Changing a nanobody against a PadR family regulator

The target is a PadR family transcriptional regulator from unclassified Desulfurococcales.

Target sequence: MPARNVLVRLERKLTVENLWLFIIASLLEGPTYAYDVRRRIRKYFGFSPSTITLYAVIYMLRREGLIRVASEQPKTYGVTEDGARALAEAVRYLEVSVDRIRGLMKRCSCTEGGGARPSS

Starting nanobody, numbered sequentially along the chain: QVQLVESGGGLVQAGGSLRLSCAASRRSDSIAFNAWFRQAPGKEREFVAKITWEDGSTTYGDSVKGRFTISRDKGKNTVYLQMDSLKPEDTAVYYCAALEFRRRGGFLSFRVYWGQGTQVTVSS

A model of the two together, with the target as the first chain:
């Protein structure tokens, strides 16, 4: 079904393709090591990234200063102030987008075949 | 556009050793790390080892710690996996991977390249 295909793509775009959100969120409760980050993501958000993608995004976040190494043995990662701010900004962007779409849905009778537009 | 070719697989007795090689088709300053994965019949692909290009730091999967060593030769653009104390459970197709990072339009993005795999068979 076409609707399933676009919803699967949406899920992928909002989870694995924006994995940085969930890595930073999972580290808010405290630093931990990489495989435990994957466990936290599954626990809190219901999906599990591949190992290669997890390491790729961790590397990216370190280079951007959004996370840092908190200890070396074992190597653990923690969120920086910049990382926490980036997460908060991303959450705000998502909330605004949802609110705008919802607003347009309220202006329209969102049924098949259309209908009278809602009056304001 | 990085092609990866694995070699060095084969048949070996339990307790033996093999050295896998992964040659890249071109050099790239954008490679962040190289990795090895393996896939046994009927199982999902499993992480084996990773080496960070910049500082040479390594990470190993729990099942291979202490037995396998990942290394790199920057001059040959090649990554190696030294496999010692091999067990029948290590039988799998071994895949190398390279993670390339690029900055485009101010955004950092990545691409993963995979090799075709090389068979390792460990007999009792």
């Amino acid at each position: 079904m076409p609707a399933r295909n676009v919803l699967v793509r949406l899920e992928r775009k909002l989870t694995v393709e924006n994995l940085w959100l969930f890595i930073i969120a999972s580290l808010l409760e405290g630093p931990t090591y990489a495989y435990d980050v994957r466990r936290r993501i599954r626990k809190y958000f219901g999906f599990s990234p591949s190992t290669i993608t997890l390491y790729a995004v961790i590397y990216m976040l370190r280079r951007e200063g959004l996370i840092r190494v908190a200890s070396e043995q074992p190597k653990t990662y923690g969120v920086t102030e910049d990382g926490a701010r980036a997460l908060a900004e991303a959450v705000r962007y998502l909330e605004v987008s949802v609110d705008r779409i919802r607003g347009l849905m309220k202006r329209c009778s969102c049924t098949e075949g259309g209908g009278a537009r809602p009056s304001s | 556009q990085v092609q990866l070719v694995e070699s060095g697989g084969g048949l070996v007795q339990a307790g033996g050793s093999l050295r896998l090689s992964c040659a890249a088709s071109r050099r790239s300053d954008s490679i962040a790390f190289n990795a090895w994965f393996r896939q046994a019949p009927g199982k999902e692909r499993e992480f084996v080892a990773k080496i960070t290009w910049e500082d040479g730091s390594t990470t190993y999967g729990d099942s291979v710690k202490g037995r396998f060593t990942i290394s790199r030769d920057k001059g040959k653009n090649t990554v190696y996996l030294q496999m010692d104390s091999l067990k029948p459970e290590d039988t799998a197709v071994y895949y190398c991977a390279a993670l390339e990072f690029r900055r485009r339009g101010g955004f950092l993005s990545f691409r993963v390249y995979w090799g075709q795999g090389t068979q390792v068979t460990v007999s009792s």

All structures and binding outcomes here are computed predictions, not measurements.

The first variant makes the change T52D in the binder's CDR2, where threonine only grazes target Y59. Predicted affinity is higher, and this becomes the baseline. The aspartate lies lightly against target R62, so attraction between opposite charges is a plausible reason.

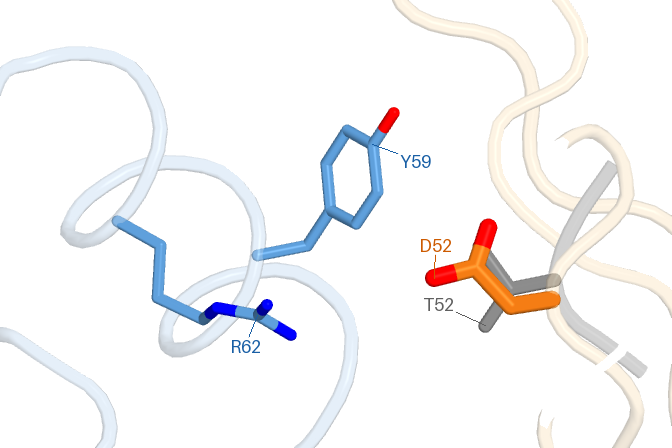
T52D near target Y59 and R62, with the old side chain gray, the new one orange and target residues blue. These views use one predicted model apiece and draw its polar contacts as dashes; the text goes by what most predictions agree on, which may be fewer bonds.

In CDR1, A32G removes a methyl group that rests against target Y59. The variant comes out ahead in the prediction and is kept. Glycine hardly reaches Y59, but binder F33 now meets that ring, suggesting that a smaller, more flexible neighbor lets it settle in.

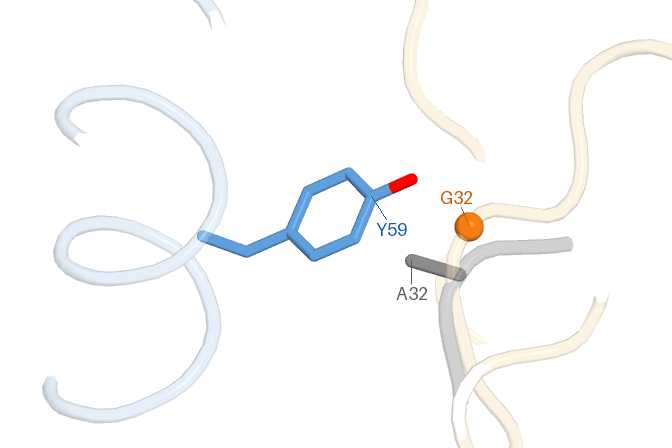
A32G beside target Y59.

F101W enlarges a CDR3 ring that contacts target A56, Y59 and M60. Predicted binding is about the same, so F101 stays. Tryptophan hydrogen-bonds to Y59 and lies against Y59 and R63, but gives up A56 and M60, apparently an even trade.

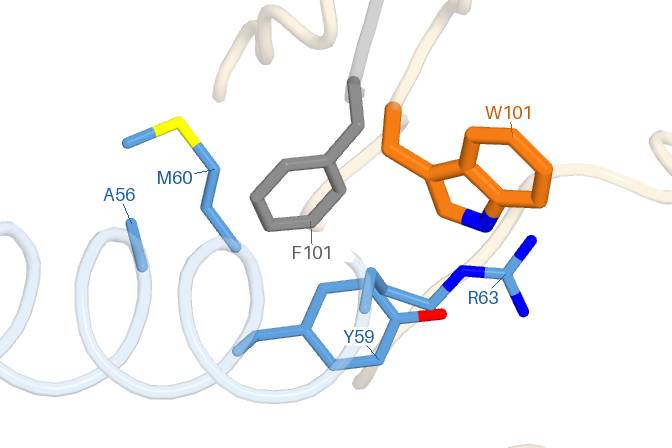
F101W with target A56, Y59, M60 and R63.

Also in CDR3, L108Y replaces a leucine lying against target M60 and R63. Predicted affinity is essentially unchanged, and the baseline keeps leucine. Tyrosine holds on to M60 alone, so its extra bulk seems to buy nothing.

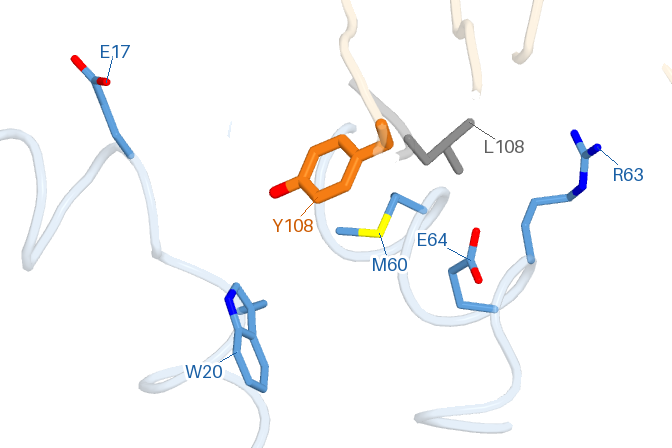
L108Y with target E17, W20, M60, R63 and E64.

F33Y adds a hydroxyl to the CDR1 ring nestled among target I52, Y55, A56 and Y59. Predicted binding is far weaker, and the change is dropped. The variant has no reliable modelled placement on the target. A snug, largely nonpolar site may offer the hydroxyl neither room nor a hydrogen-bond partner.

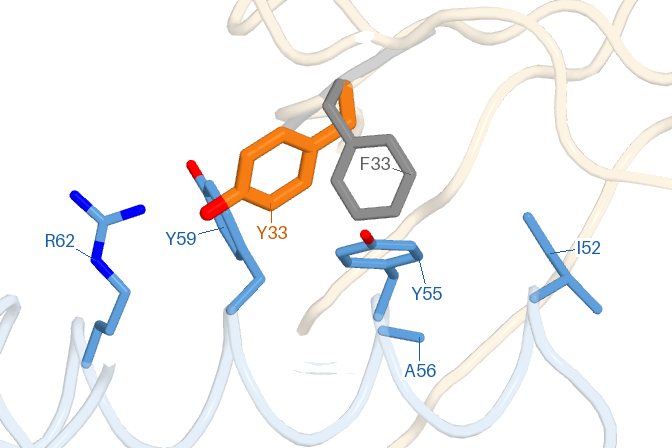
F33Y laid onto the earlier design's pose, with target I52, Y55, A56, Y59 and R62.

The next variant combines L108I, S109M and V112L in CDR3. Binder L108 contacts target M60 and R63, S109 brushes M60, and V112 sits against target I52. It falls far behind in the prediction and is set aside. How it would dock is uncertain, so contacts cannot explain the loss, though even swaps among similar hydrophobic residues alter shape and could disturb the loop.

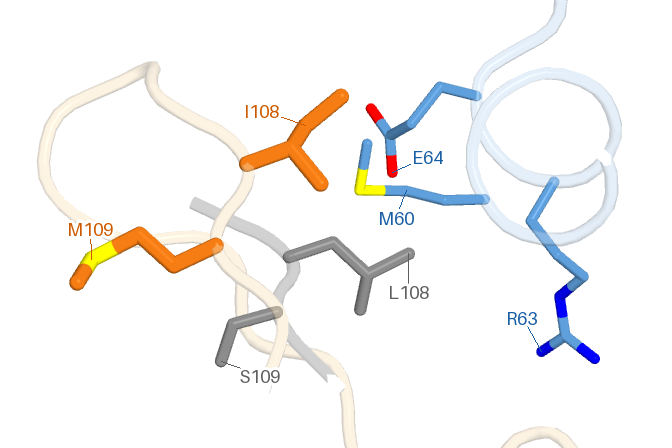
L108I and S109M near target M60, R63 and E64.

S57R and T58F come together in CDR2, where S57 just reaches target K75 and T58 makes no lasting contact. Predicted affinity is much lower, and neither is kept. Yet R57 forms a salt bridge with target E72, binder D52 meets target Y59, and binder E54 gains a hydrogen bond to Y59 and a salt bridge with target R63. These gains do not explain the result, and they show that added contacts need not make a better design.

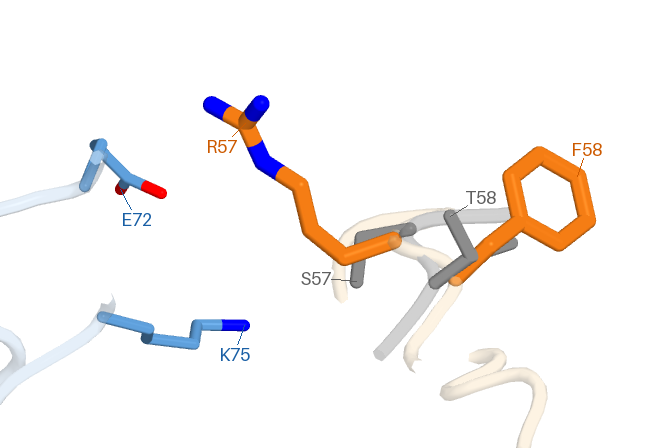
S57R and T58F with target E72 and K75.

R103L replaces a CDR3 arginine that forms a salt bridge with target E64 in the baseline. The variant comes out far behind in the prediction, so arginine remains. Leucine finds no stable contact with the target. Losing the charge pair probably hurts, and an exposed hydrophobic side chain may add to the cost.

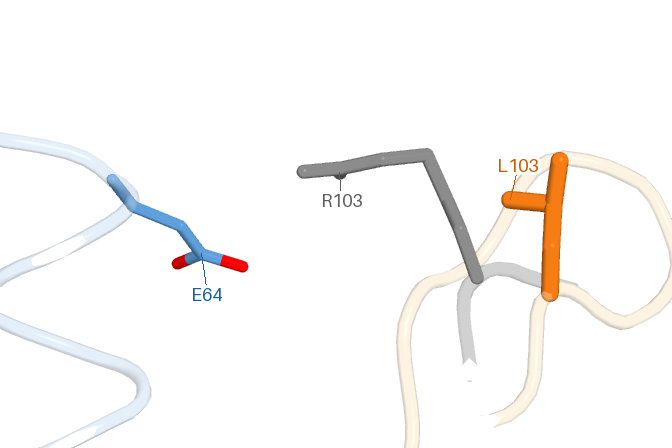
R103L near target E64.

Another variant joins F33Y with F101L and S109K. Binder F33 contacts target I52, Y55, A56 and Y59, F101 covers A56, Y59 and M60, and S109 skims M60. Predicted binding is much weaker, and the baseline stands. No dependable complex emerges. F33Y did the same alone, so it could account for this, and little can be learned about the other changes.

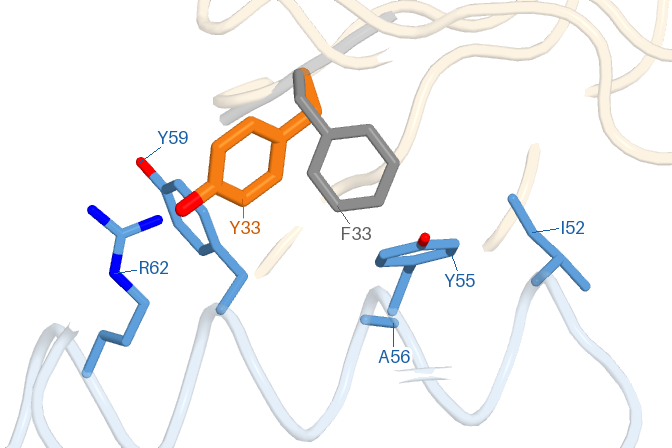
F33Y from this variant laid onto the earlier design's pose, with target I52, Y55, A56, Y59 and R62.

L108I, S109G and F110L alter a stretch of CDR3 around target M60, which L108 and F110 contact and S109 grazes. L108 also reaches target R63, and F110 target A56. Predicted affinity drops sharply, and the set is discarded. The binding position is left unresolved. Removing a ring while loosening the backbone with glycine could unsettle the loop, but no single change can be blamed.

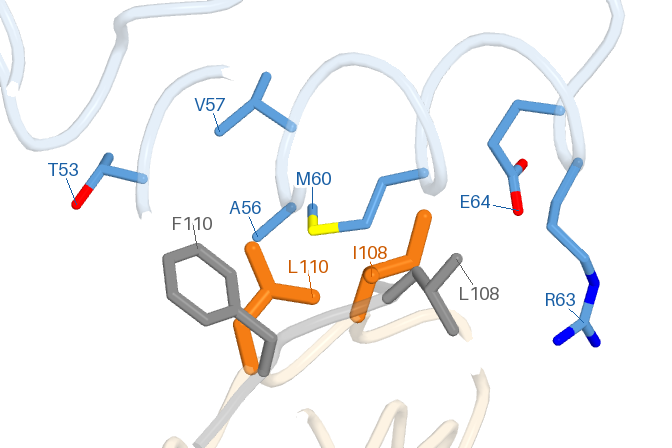
F110L and L108I laid onto the earlier design's pose, with target T53, A56, V57, M60, R63 and E64.

F33V puts a small, branched side chain in place of the ring among target I52, Y55, A56 and Y59. It ends up far behind in the prediction, again without a trustworthy placement, and F33 stays. Since tyrosine also fares badly, the site seems to need both the size of phenylalanine and its nonpolar edge.

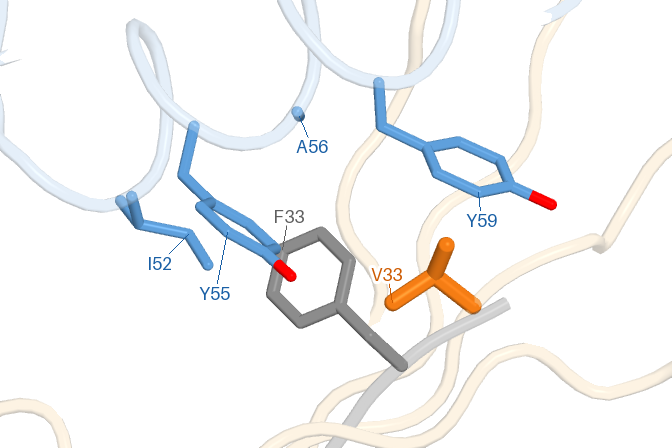
F33V with target I52, Y55, A56 and Y59.

E54D shortens a CDR2 side chain with no persistent target contact, while F110Y adds a hydroxyl to the CDR3 ring on target A56 and M60. Predicted binding is stronger, and both enter the baseline. Y110 keeps those contacts, and D54 forms a salt bridge with target R62. Binder D55 now pairs with target K75, although it also nears the like-charged target E72. Better charge pairing is a likely contributor, but the two changes cannot be judged separately.

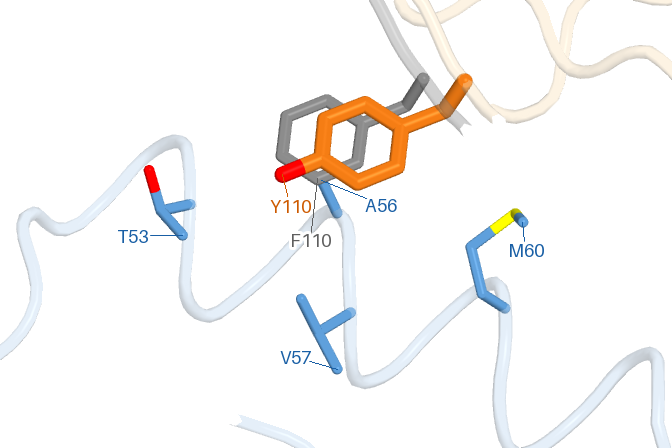
F110Y with target T53, A56, V57 and M60.

In CDR3, L99I and R103I replace a leucine against target A56 and Y59 and the arginine paired with target E64. Predicted affinity is far lower, so neither is carried forward. I99 contacts target I52 instead, and I103 has no lasting partner. Binder F101 gains target A56, but F33 loses I52, and the salt bridges from binder D52 to target K75 and from D54 to target R62 disappear. The pair appears to shift the wider interface.

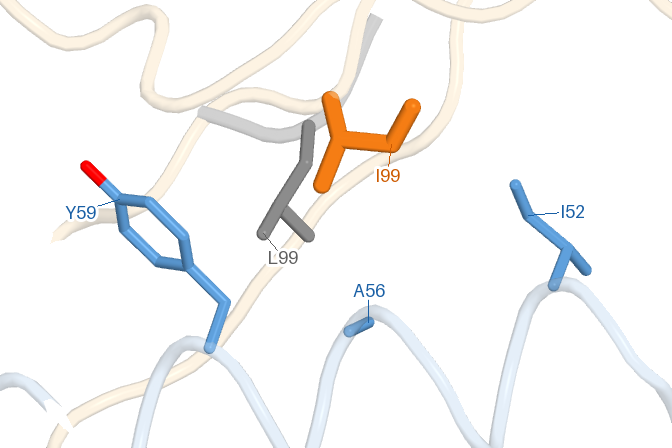
L99I with target I52, A56 and Y59.

D52S removes a CDR2 charge that, in this baseline, forms salt bridges with target R62 and K75. Predicted binding is weaker, and aspartate is retained. Serine keeps no regular contact with the target. With threonine also behind aspartate, negative charge is probably what this position supplies.

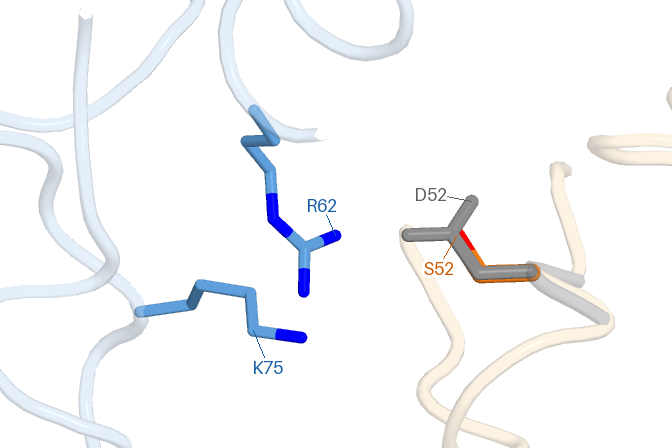
D52S with target R62 and K75.

N34M in CDR1 and W53F in CDR2 change residues that do not consistently touch the target, and accompany F101V in CDR3, where the ring now lies against target Y59 and R63. The variant comes out ahead in the prediction, and all three are kept. M34 and F53 still stay off the target, while V101 contacts Y59 and M60. Binder D54 trades its salt bridge with R62 for a hydrogen bond to Y59, R103 loses target E64, and L108 leaves M60. The contacts give no clear explanation, and the benefit may lie partly in how the loops are supported.

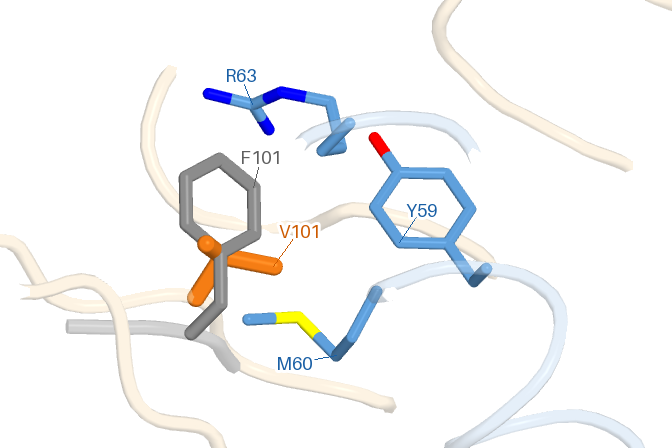
F101V with target Y59, M60 and R63.

This design is the best overall, carrying A32G, N34M, T52D, W53F, E54D, F101V and F110Y. Its predicted binding is far stronger than the start's, and its interface is modelled with confidence.

Final sequence: QVQLVESGGGLVQAGGSLRLSCAASRRSDSIGFMAWFRQAPGKEREFVAKIDFDDGSTTYGDSVKGRFTISRDKGKNTVYLQMDSLKPEDTAVYYCAALEVRRRGGFLSYRVYWGQGTQVTVSS

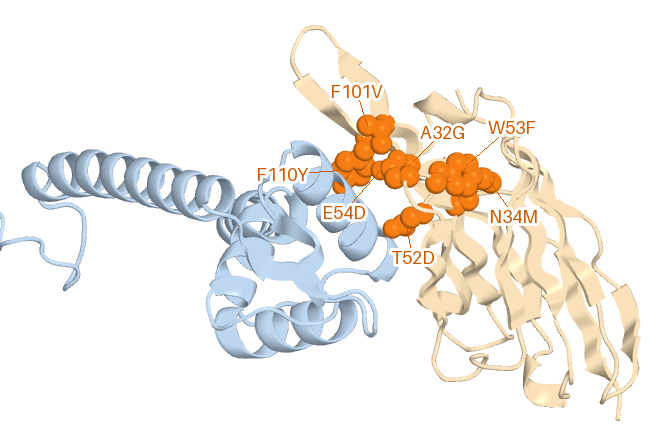
The final complex, with the target pale blue, the binder pale orange and side chains that differ from the start as orange spheres.

The predictions favor a binder that covers the target's helical surface from T51 to M60 with hydrophobic side chains. Binder F33 is central, meeting target I52, Y55, A56 and Y59, and does best as phenylalanine beside a glycine at 32. Framework residues F37, F47, K50 and W114, along with V112 in CDR3, share the T51, I52 and Y55 end. Binder L99, V101 and Y110 together cover target A56, V57, Y59 and M60. Position 101 accepts hydrophobic residues of different sizes, while position 110 is aromatic in every well-performing design.

Beside that surface, the predictions favor an acidic CDR2. Binder D52 and D55 pair with target R62 and K75, D54 hydrogen-bonds to target Y59, and S57 to K75. They argue against tyrosine or valine at binder position 33, losing the charge at 52, combining S57R with T58F, and the grouped changes tried across 108 to 112. Aliphatic replacements for R103 also fare poorly, although its salt bridge is absent from the final model. Extra bulk at 101 or 108 brings no predicted gain.